The target was a NIPSNAP domain-containing protein from Gammaproteobacteria.

Target sequence: MKQLRIYTLKDKNTAETYFHHHWPKHLISLPKFGIFINNVYLGTDDQASQVIAIVTLPDGCDPHALNQEYMRSEEFKADMEGFDISGIIRVEEISLETTLF

Starting nanobody, numbered sequentially along the chain: QVQLVESGGGSVQAGGSLRLSCAASGNIDTIFLVGWFRQAPGKEREGVAALFIPLDKTYYADSVKGRFTVSLDNAKNTVYLQMNSLKPEDTALYYCAANDDWRLIILLSTETYNYWGQGTQVTVSA

Predicted starting complex, target first:
């Protein structure tokens, strides 16, 4: 199952930090939980404070339970080391049925 | 469903200390964020402290930094607010709050929190 995730950060600098320094760690850690990363983008212009990811979750999973398992993990603690979590304002999750291509 | 019960409020002279407790029960395994709020007469409810549980990170309002400490006892499902060097301006009704929806993370904003206790009164006399 594919999911679009939109991370809204407090400002552009925080989004750049999250995207450039912390998301590369997620690229290594998330697959250990069965989460495949299709792509990760840094927003521009009016969306410069946003990081956008497309991920594929395991078939039949509960996305909420899977995210809670990750957030309790040592991998999450390591991924987020040095990052001020108050810089994440909102996370939106959009379930995607299929792709055109 | 989560229930929060505050205790430990009371009266103390300025410069004194109090420790507030927030006992959590119910479906608490999903809670990732706990906050302390306060409301003085005639003022809006304001955020005092927060604990982001997954990273064991604490945040404080500027007015209480260095004086207040939030902590968690996982075995008792209880969050504490240690209040030191109390001032008359700290007089307020103190609320414990919790959130299980990781998609809204404005740590000291009342909007973030889904569950609230009934409050415990703290009175600091000059």
């Amino acid at each position: 199952m594919k999911q679009l995730r939109i991370y809204t950060l407090k400002d552009k600098n925080t989004a750049e930090t999250y995207f450039h320094h912390h998301w590369p760690k997620h690229l290594i850690s998330l697959p250990k939980f069965g989460i495949f990363i299709n792509n990760v983008y840094l927003g521009t212009d009016d969306q410069a404070s946003q990081v956008i990811a497309i991920v594929t979750l395991p078939d039949g999973c509960d996305p909420h339970a899977l995210n809670q398992e990750y957030m309790r993990s040592e991998e999450f603690k390591a991924d987020m080391e040095g990052f001020d979590i108050s810089g994440i304002i909102r996370v939106e999750e959009i379930s995607l049925e299929t792709t055109l291509f | 469903q989560v229930q929060l019960v505050e205790s430990g409020g009371g009266s103390v002279q300025a410069g004194g200390s109090l420790r507030l407790s927030c006992a959590a029960s119910g479906n608490i395994d999903t809670i990732f964020l706990v906050g302390w709020f306060r409301q003085a007469p005639g003022k809006e409810r304001e955020g005092v402290a927060a604990l982001f549980i997954p990273l064991d990170k604490t945040y404080y309002a500027d007015s209480v930094k260095g004086r207040f400490t939030v902590s968690l006892d996982n075995a008792k499902n209880t969050v504490y607010l240690q209040m030191n060097s109390l001032k008359p301006e700290d007089t307020a009704l103190y609320y414990c709050a919790a959130n299980d929806d990781w998609r809204l993370i404005i740590l000291l904003s009342t909007e973030t929190y889904n569950y609230w206790g009934q409050g415990t009164q703290v009175t600091v006399s000059a």

All structures and binding changes were computational predictions, and none was confirmed by measurement.

The first mutant combined Ile105Leu and Leu107Met in CDR3. Ile105 had rested against target Ile88 and formed a backbone hydrogen bond with target Ile89, while Leu107 had touched target Ser86. The pair was predicted to improve binding greatly, and the mutant became the parent sequence. Leu105 kept the same contacts and Met107 additionally reached target Ile85, although binder Tyr59 lost its hydrogen bond to that residue's backbone. The more flexible side chains may have fitted this nonpolar patch better.

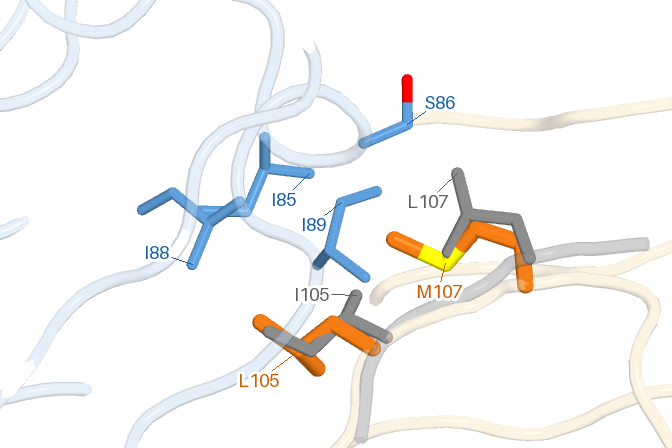
Ile105Leu and Leu107Met, with old side chains in gray, new ones in orange, and target Ile85, Ser86, Ile88 and Ile89 in blue. Each close-up shows one of several predicted models, with close polar atoms joined by dashes; the discussion ignores those that don't recur across predictions.

Thr30Ser in CDR1 was paired with Lys57Gln in CDR2. The Thr30 backbone had hydrogen-bonded to target Gln68, whereas Lys57 had no persistent partner. These edits were expected to enhance affinity and were carried forward. Ser30 only grazed Gln68, but Gln57 hydrogen-bonded to the backbone of target Phe83 and Ile85, so its neutral amide may have supplied a new anchor.

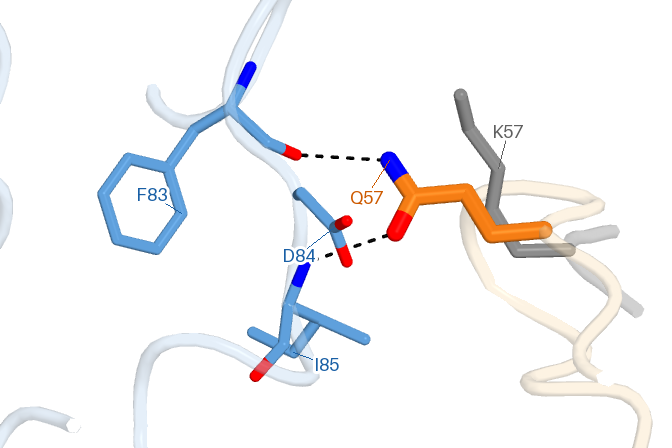
Lys57Gln beside target Phe83, Asp84 and Ile85.

The next mutant carried Tyr59Trp in CDR2 and Leu105Arg. Tyr59 had lain along target Asp84, Ile85 and Ser86, hydrogen-bonding to Asp84 and the Ser86 backbone, and Leu105 had contacted target Ile88 and Ile89. The combination was predicted to be very harmful and was discarded. Trp59 bonded to Ser86 but lost Asp84, while Arg105 stayed against Ile88 and Ile89 without the backbone bond. Either loss could have outweighed a new salt bridge between binder Arg103 and target Glu93.

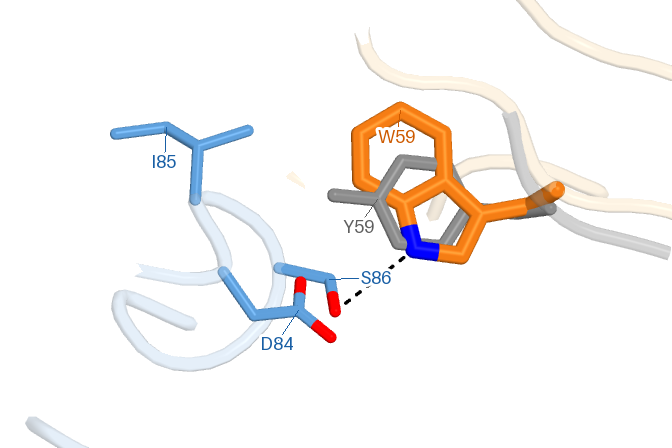
Tyr59Trp beside target Asp84, Ile85 and Ser86.

Phe52Asn and Pro54Ala altered CDR2, where Phe52 had contacted target Met71, Phe76 and Ile85, and Pro54 had touched Phe76. Binding was predicted to be severely impaired, and the parent sequence was retained. The mutant could not be placed reliably on the target, possibly because the smaller side chains, one of them polar, no longer covered this hydrophobic surface.

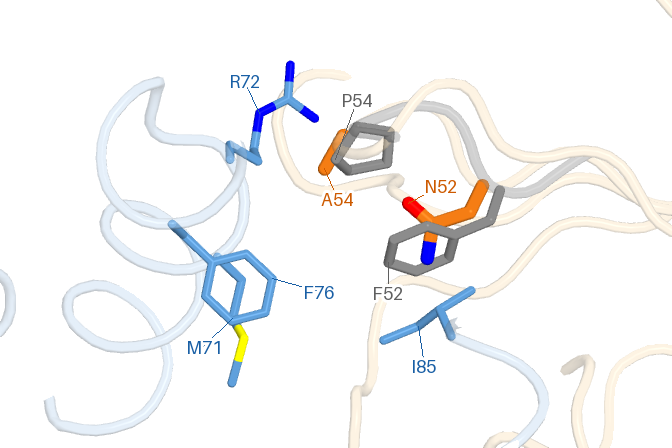
Phe52Asn and Pro54Ala with target Met71, Arg72, Phe76 and Ile85.

In CDR3, Arg103His accompanied Met107Tyr. Arg103 had paired backbone to backbone with target Val91, and Met107 had leaned on target Ile85 and Ser86. The edits were expected to reduce affinity sharply and were dropped. Those contacts persisted, with added hydrogen bonds from His103 to target Glu93 and from Tyr107 to the Ile85 backbone. Binder Tyr59 lost its packing against target Asp84, but the contacts did not readily explain so large a decline.

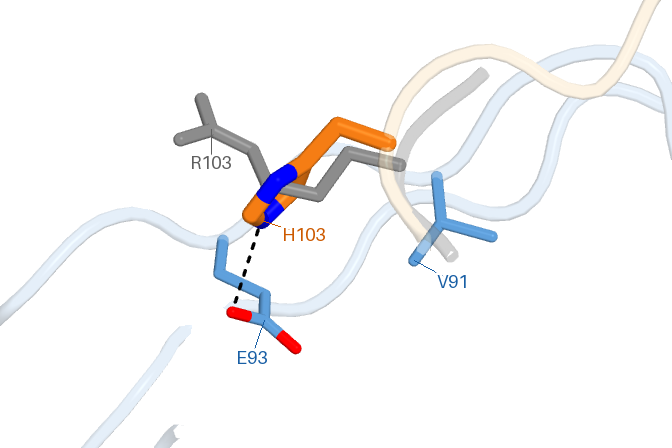
Arg103His beside target Val91 and Glu93.

Phe32Leu in CDR1 and Trp102Ile in CDR3 replaced aromatic residues that had both touched target Met71. Trp102 had also contacted target Asn67, Val91 and Glu93, hydrogen-bonding to the last. The change was predicted to be harmless but offered no gain and was not kept. Leu32 touched target Gln68 and Met71, Ile102 retained only Met71, and the binder's Ser30 backbone bonded to Gln68. Gains in CDR1 may have offset the loss of the indole.

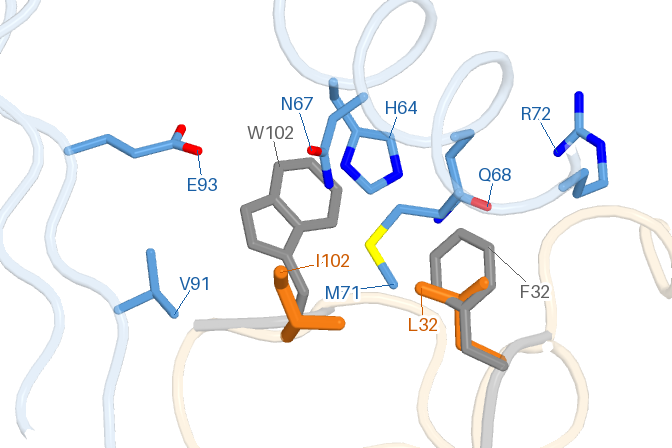
Trp102Ile and Phe32Leu with target Asn67, Gln68, Met71, Val91 and Glu93.

Arg103Tyr was combined with the reversion Leu105Ile. The old residues had formed backbone bonds with target Val91 and Ile89, respectively, and Leu105 had touched target Ile88. This mutant was predicted to diminish binding and was set aside. The backbone bonds survived and Tyr103 reached target Glu93, but Ile105 lost Ile88 and binder Ile106 lost Ile89, suggesting looser packing along the target strand.

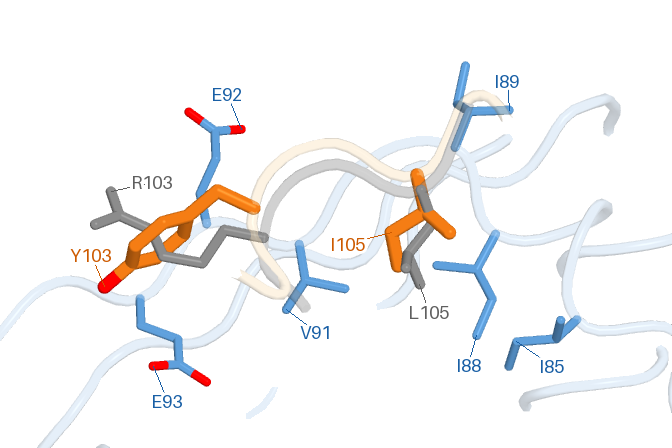
Arg103Tyr and Leu105Ile with target Ile88, Ile89, Val91 and Glu93.

Phe32Leu returned alongside Leu55Ile in CDR2. Phe32 had touched target Met71, and Leu55 had nestled among target Phe76, Lys77, Met80 and Ile85. A large reduction in affinity was expected, so the parent sequence stood. Leu32 added target Gln68 and Ile55 kept the same neighbors, while binder Leu105 lost target Ile88. Since Leu32 had been tolerated in another pairing, the β-branched Ile55 may have fitted poorly, though its effect was not isolated.

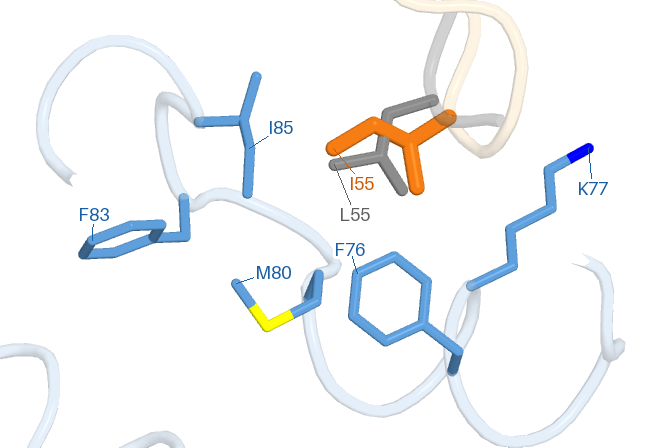
Leu55Ile among target Phe76, Lys77, Met80 and Ile85.

Another mutant introduced Phe32Ile and Trp102Met. Both old rings had met target Met71, with Trp102 extending to target Asn67, Val91 and Glu93. The edits were predicted to boost binding and entered the parent sequence. Ile32 kept Met71, while Met102 contacted target Met71, Ile85, Ile88 and Val91 and took over the Val91 backbone bond from binder Arg103. Binder Asp100 also gained target His64. A flexible methionine may have reached nonpolar surface that the rigid indole could not.

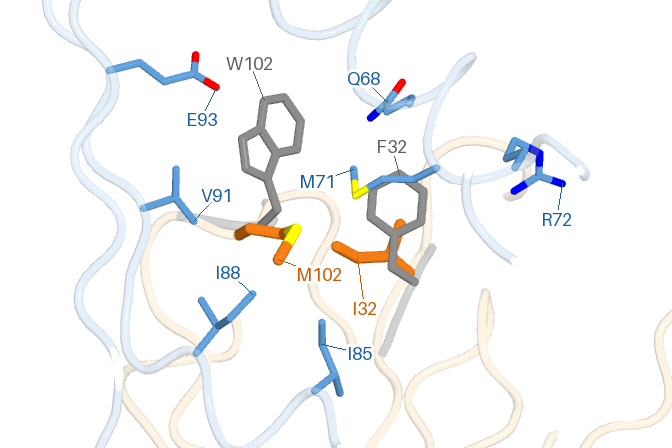
Trp102Met and Phe32Ile with target Met71, Ile85, Ile88 and Val91.

Ile32Pro and Leu55Phe followed. Ile32 had rested on target Met71, and Leu55 on target Phe76, Lys77, Met80 and Ile85. Together they were predicted to be harmful, and neither was adopted. Both new residues kept these partners, but binder Phe52 and Pro54 lost Phe76, and binder Met102 lost target Ile88. The larger ring or the constrained proline may have displaced neighboring side chains.

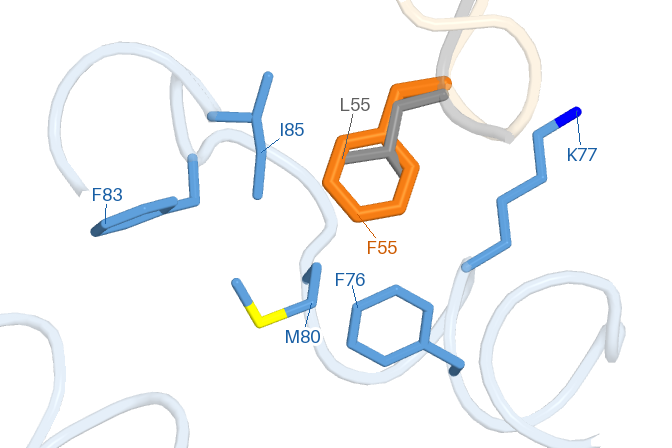
Leu55Phe among target Phe76, Lys77, Met80 and Ile85.

Met102Leu was tested with Ile106Arg in CDR3. Met102 had spanned target Met71, Ile85, Ile88 and Val91, and Ile106 had touched target Ile89. The mutant was predicted to impair binding strongly and was rejected. Leu102 kept Met71 and Val91, including the backbone bond, but lost Ile85 and Ile88, while Arg106 remained against Ile89. Leucine's shorter reach or a charge beside a nonpolar residue could have been responsible.

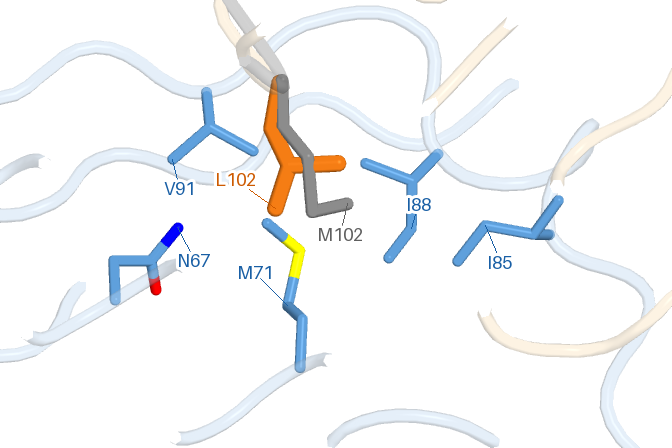
Met102Leu with target Met71, Ile85, Ile88 and Val91.

Leu55Ser and Tyr59Phe changed the leucine lodged by target Phe76 and Met80 and the tyrosine bonded to target Asp84 and Ser86. They were expected to reduce affinity greatly and were not retained. Ser55 made no lasting contact, and Phe59 touched target Ile85 and Ser86 without hydrogen bonds. Lost hydrophobic burial and the missing hydroxyl were both plausible causes.

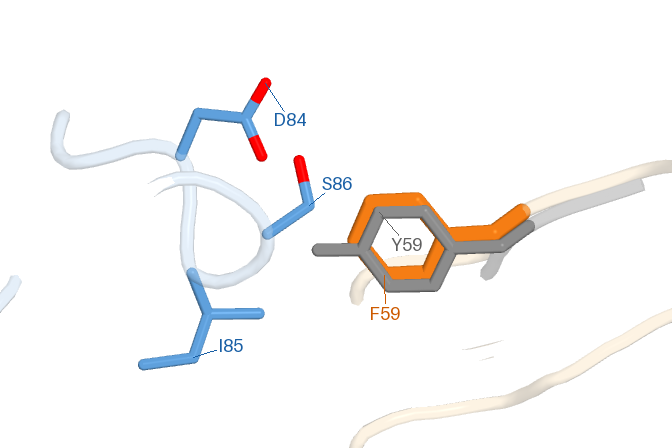
Tyr59Phe beside target Asp84, Ile85 and Ser86.

Leu55Lys was paired with Asp100Ser in CDR3. Leu55 had contacted target Phe76, Lys77, Met80 and Ile85, while Asp100 had touched target His64 and bonded through its backbone to target Gln68. Binding was predicted to diminish steeply, leaving the parent sequence in place. No dependable binding geometry emerged, perhaps because Lys55 brought a positive charge into a largely nonpolar site beside target Lys77.

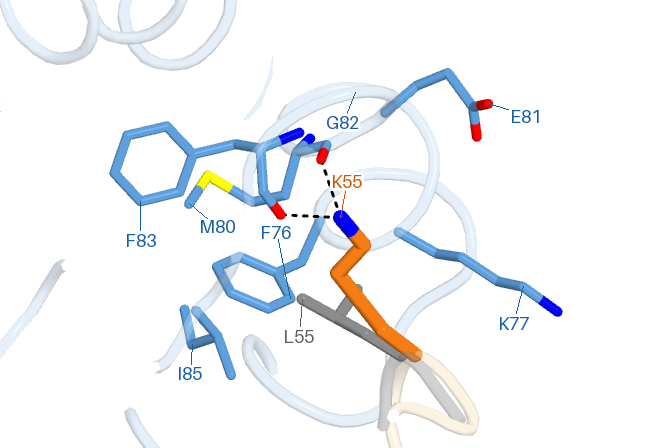
Leu55Lys with target Phe76, Lys77, Met80 and Ile85.

Leu55Glu and Tyr59Trp again replaced the CDR2 residues that had covered the target's Phe76 patch and its Asp84 to Ser86 segment, respectively. This pair was predicted to be highly harmful and was discarded. The bound arrangement was too uncertain to assign contacts. Burying a carboxylate would probably have been costly, and Trp59 had previously failed to preserve the bond to target Asp84.

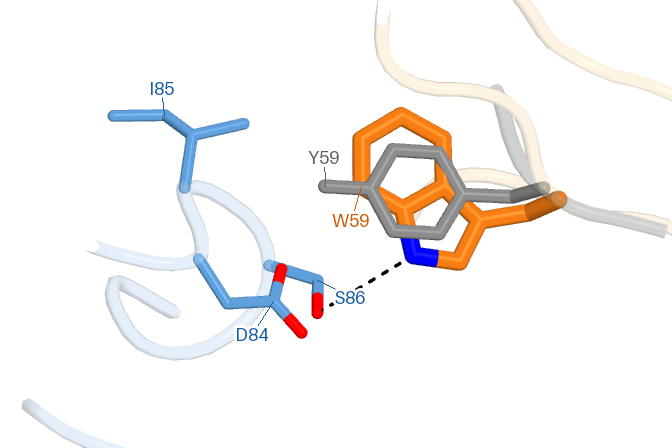
Tyr59Trp with target Asp84, Ile85 and Ser86.

Ile32Leu accompanied the reversion Met102Trp. Both old residues had touched target Met71, and Met102 had also reached target Ile85, Ile88 and Val91. The edits were predicted to impair binding and were dropped. Leu32 added target Gln68, while Trp102 spread over target Arg5, Tyr7, Asn67, Met71, Val91 and Glu93 but missed Ile85 and Ile88. Binder Leu105 also lost Ile88. The broader, more polar footprint may have been a poor exchange for that packing.

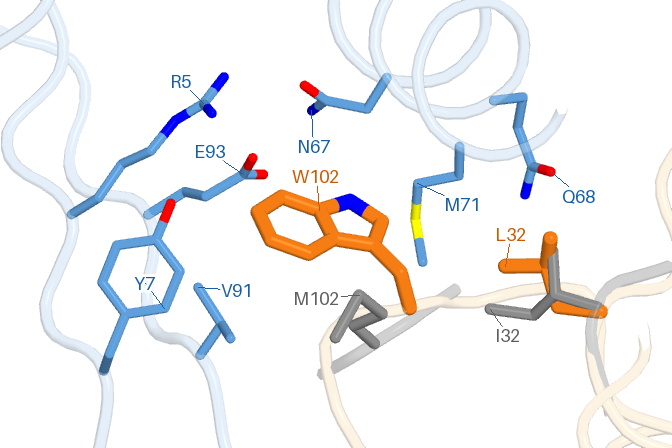
Met102Trp and Ile32Leu with target Arg5, Tyr7, Asn67, Gln68, Met71, Val91 and Glu93.

Asp100Ser was then combined with Leu105Asn. Asp100 had engaged target His64 and Gln68, and Leu105 had contacted target Ile88 and Ile89. The mutant was expected to leave affinity essentially unchanged and was not adopted. Ser100 merely brushed Gln68, whereas Asn105 preserved the Ile89 backbone bond and hydrogen-bonded to the backbone of target Ile85 and Ile88. These polar contacts may have compensated for lost packing.

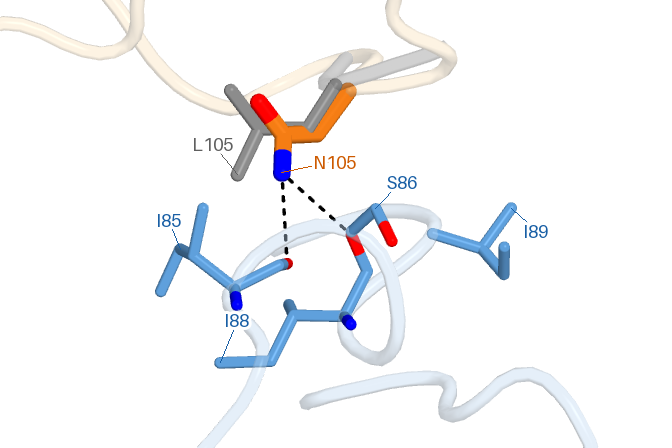
Leu105Asn beside target Ile85, Ser86, Ile88 and Ile89.

The best design carried Thr30Ser, Phe32Ile, Lys57Gln, Trp102Met, Ile105Leu and Leu107Met. Its interface was modelled with confidence, and the edits together were predicted to improve binding greatly over the starting nanobody.

Final sequence: QVQLVESGGGSVQAGGSLRLSCAASGNIDSIILVGWFRQAPGKEREGVAALFIPLDQTYYADSVKGRFTVSLDNAKNTVYLQMNSLKPEDTALYYCAANDDMRLLIMLSTETYNYWGQGTQVTVSA

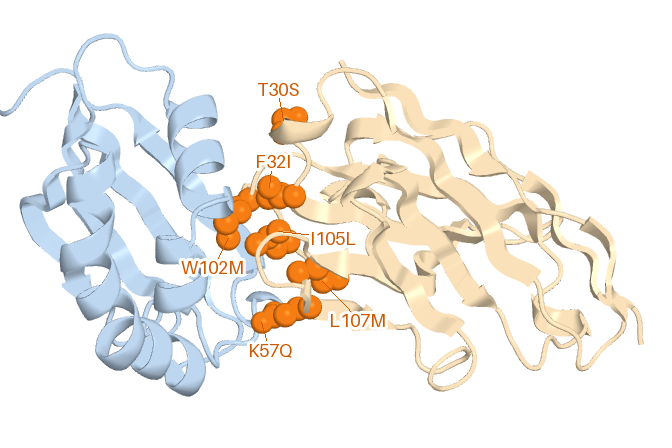
The final complex, with the target in pale blue, the binder in pale orange and the side chains that differ from the start as orange spheres.

Overall, the predictions favored close hydrophobic coverage of target Met71, Phe76, Met80, Ile85, Ile88 and Val91. The binder supplied this through Ile32, the rings of Phe52 and Pro54, a leucine at 55, and flexible methionines at 102 and 107, with Ile106 covering target Ile89. Favored polar anchors were the Gln57 amide against the target backbone, the Tyr59 hydroxyl near target Asp84, and CDR3 backbone pairing with target Ile89 and Val91. Binder position 105 accommodated leucine or asparagine with that pairing intact.

Because edits came in pairs, individual preferences remained inferences. The predictions disfavored mutants that shrank binder Phe52 and Pro54, replaced Leu55 or Tyr59 even with similar residues, or placed arginine at 105 or 106. Added contacts with target Glu93 did not rescue any mutant, suggesting that fit at the hydrophobic center mattered more.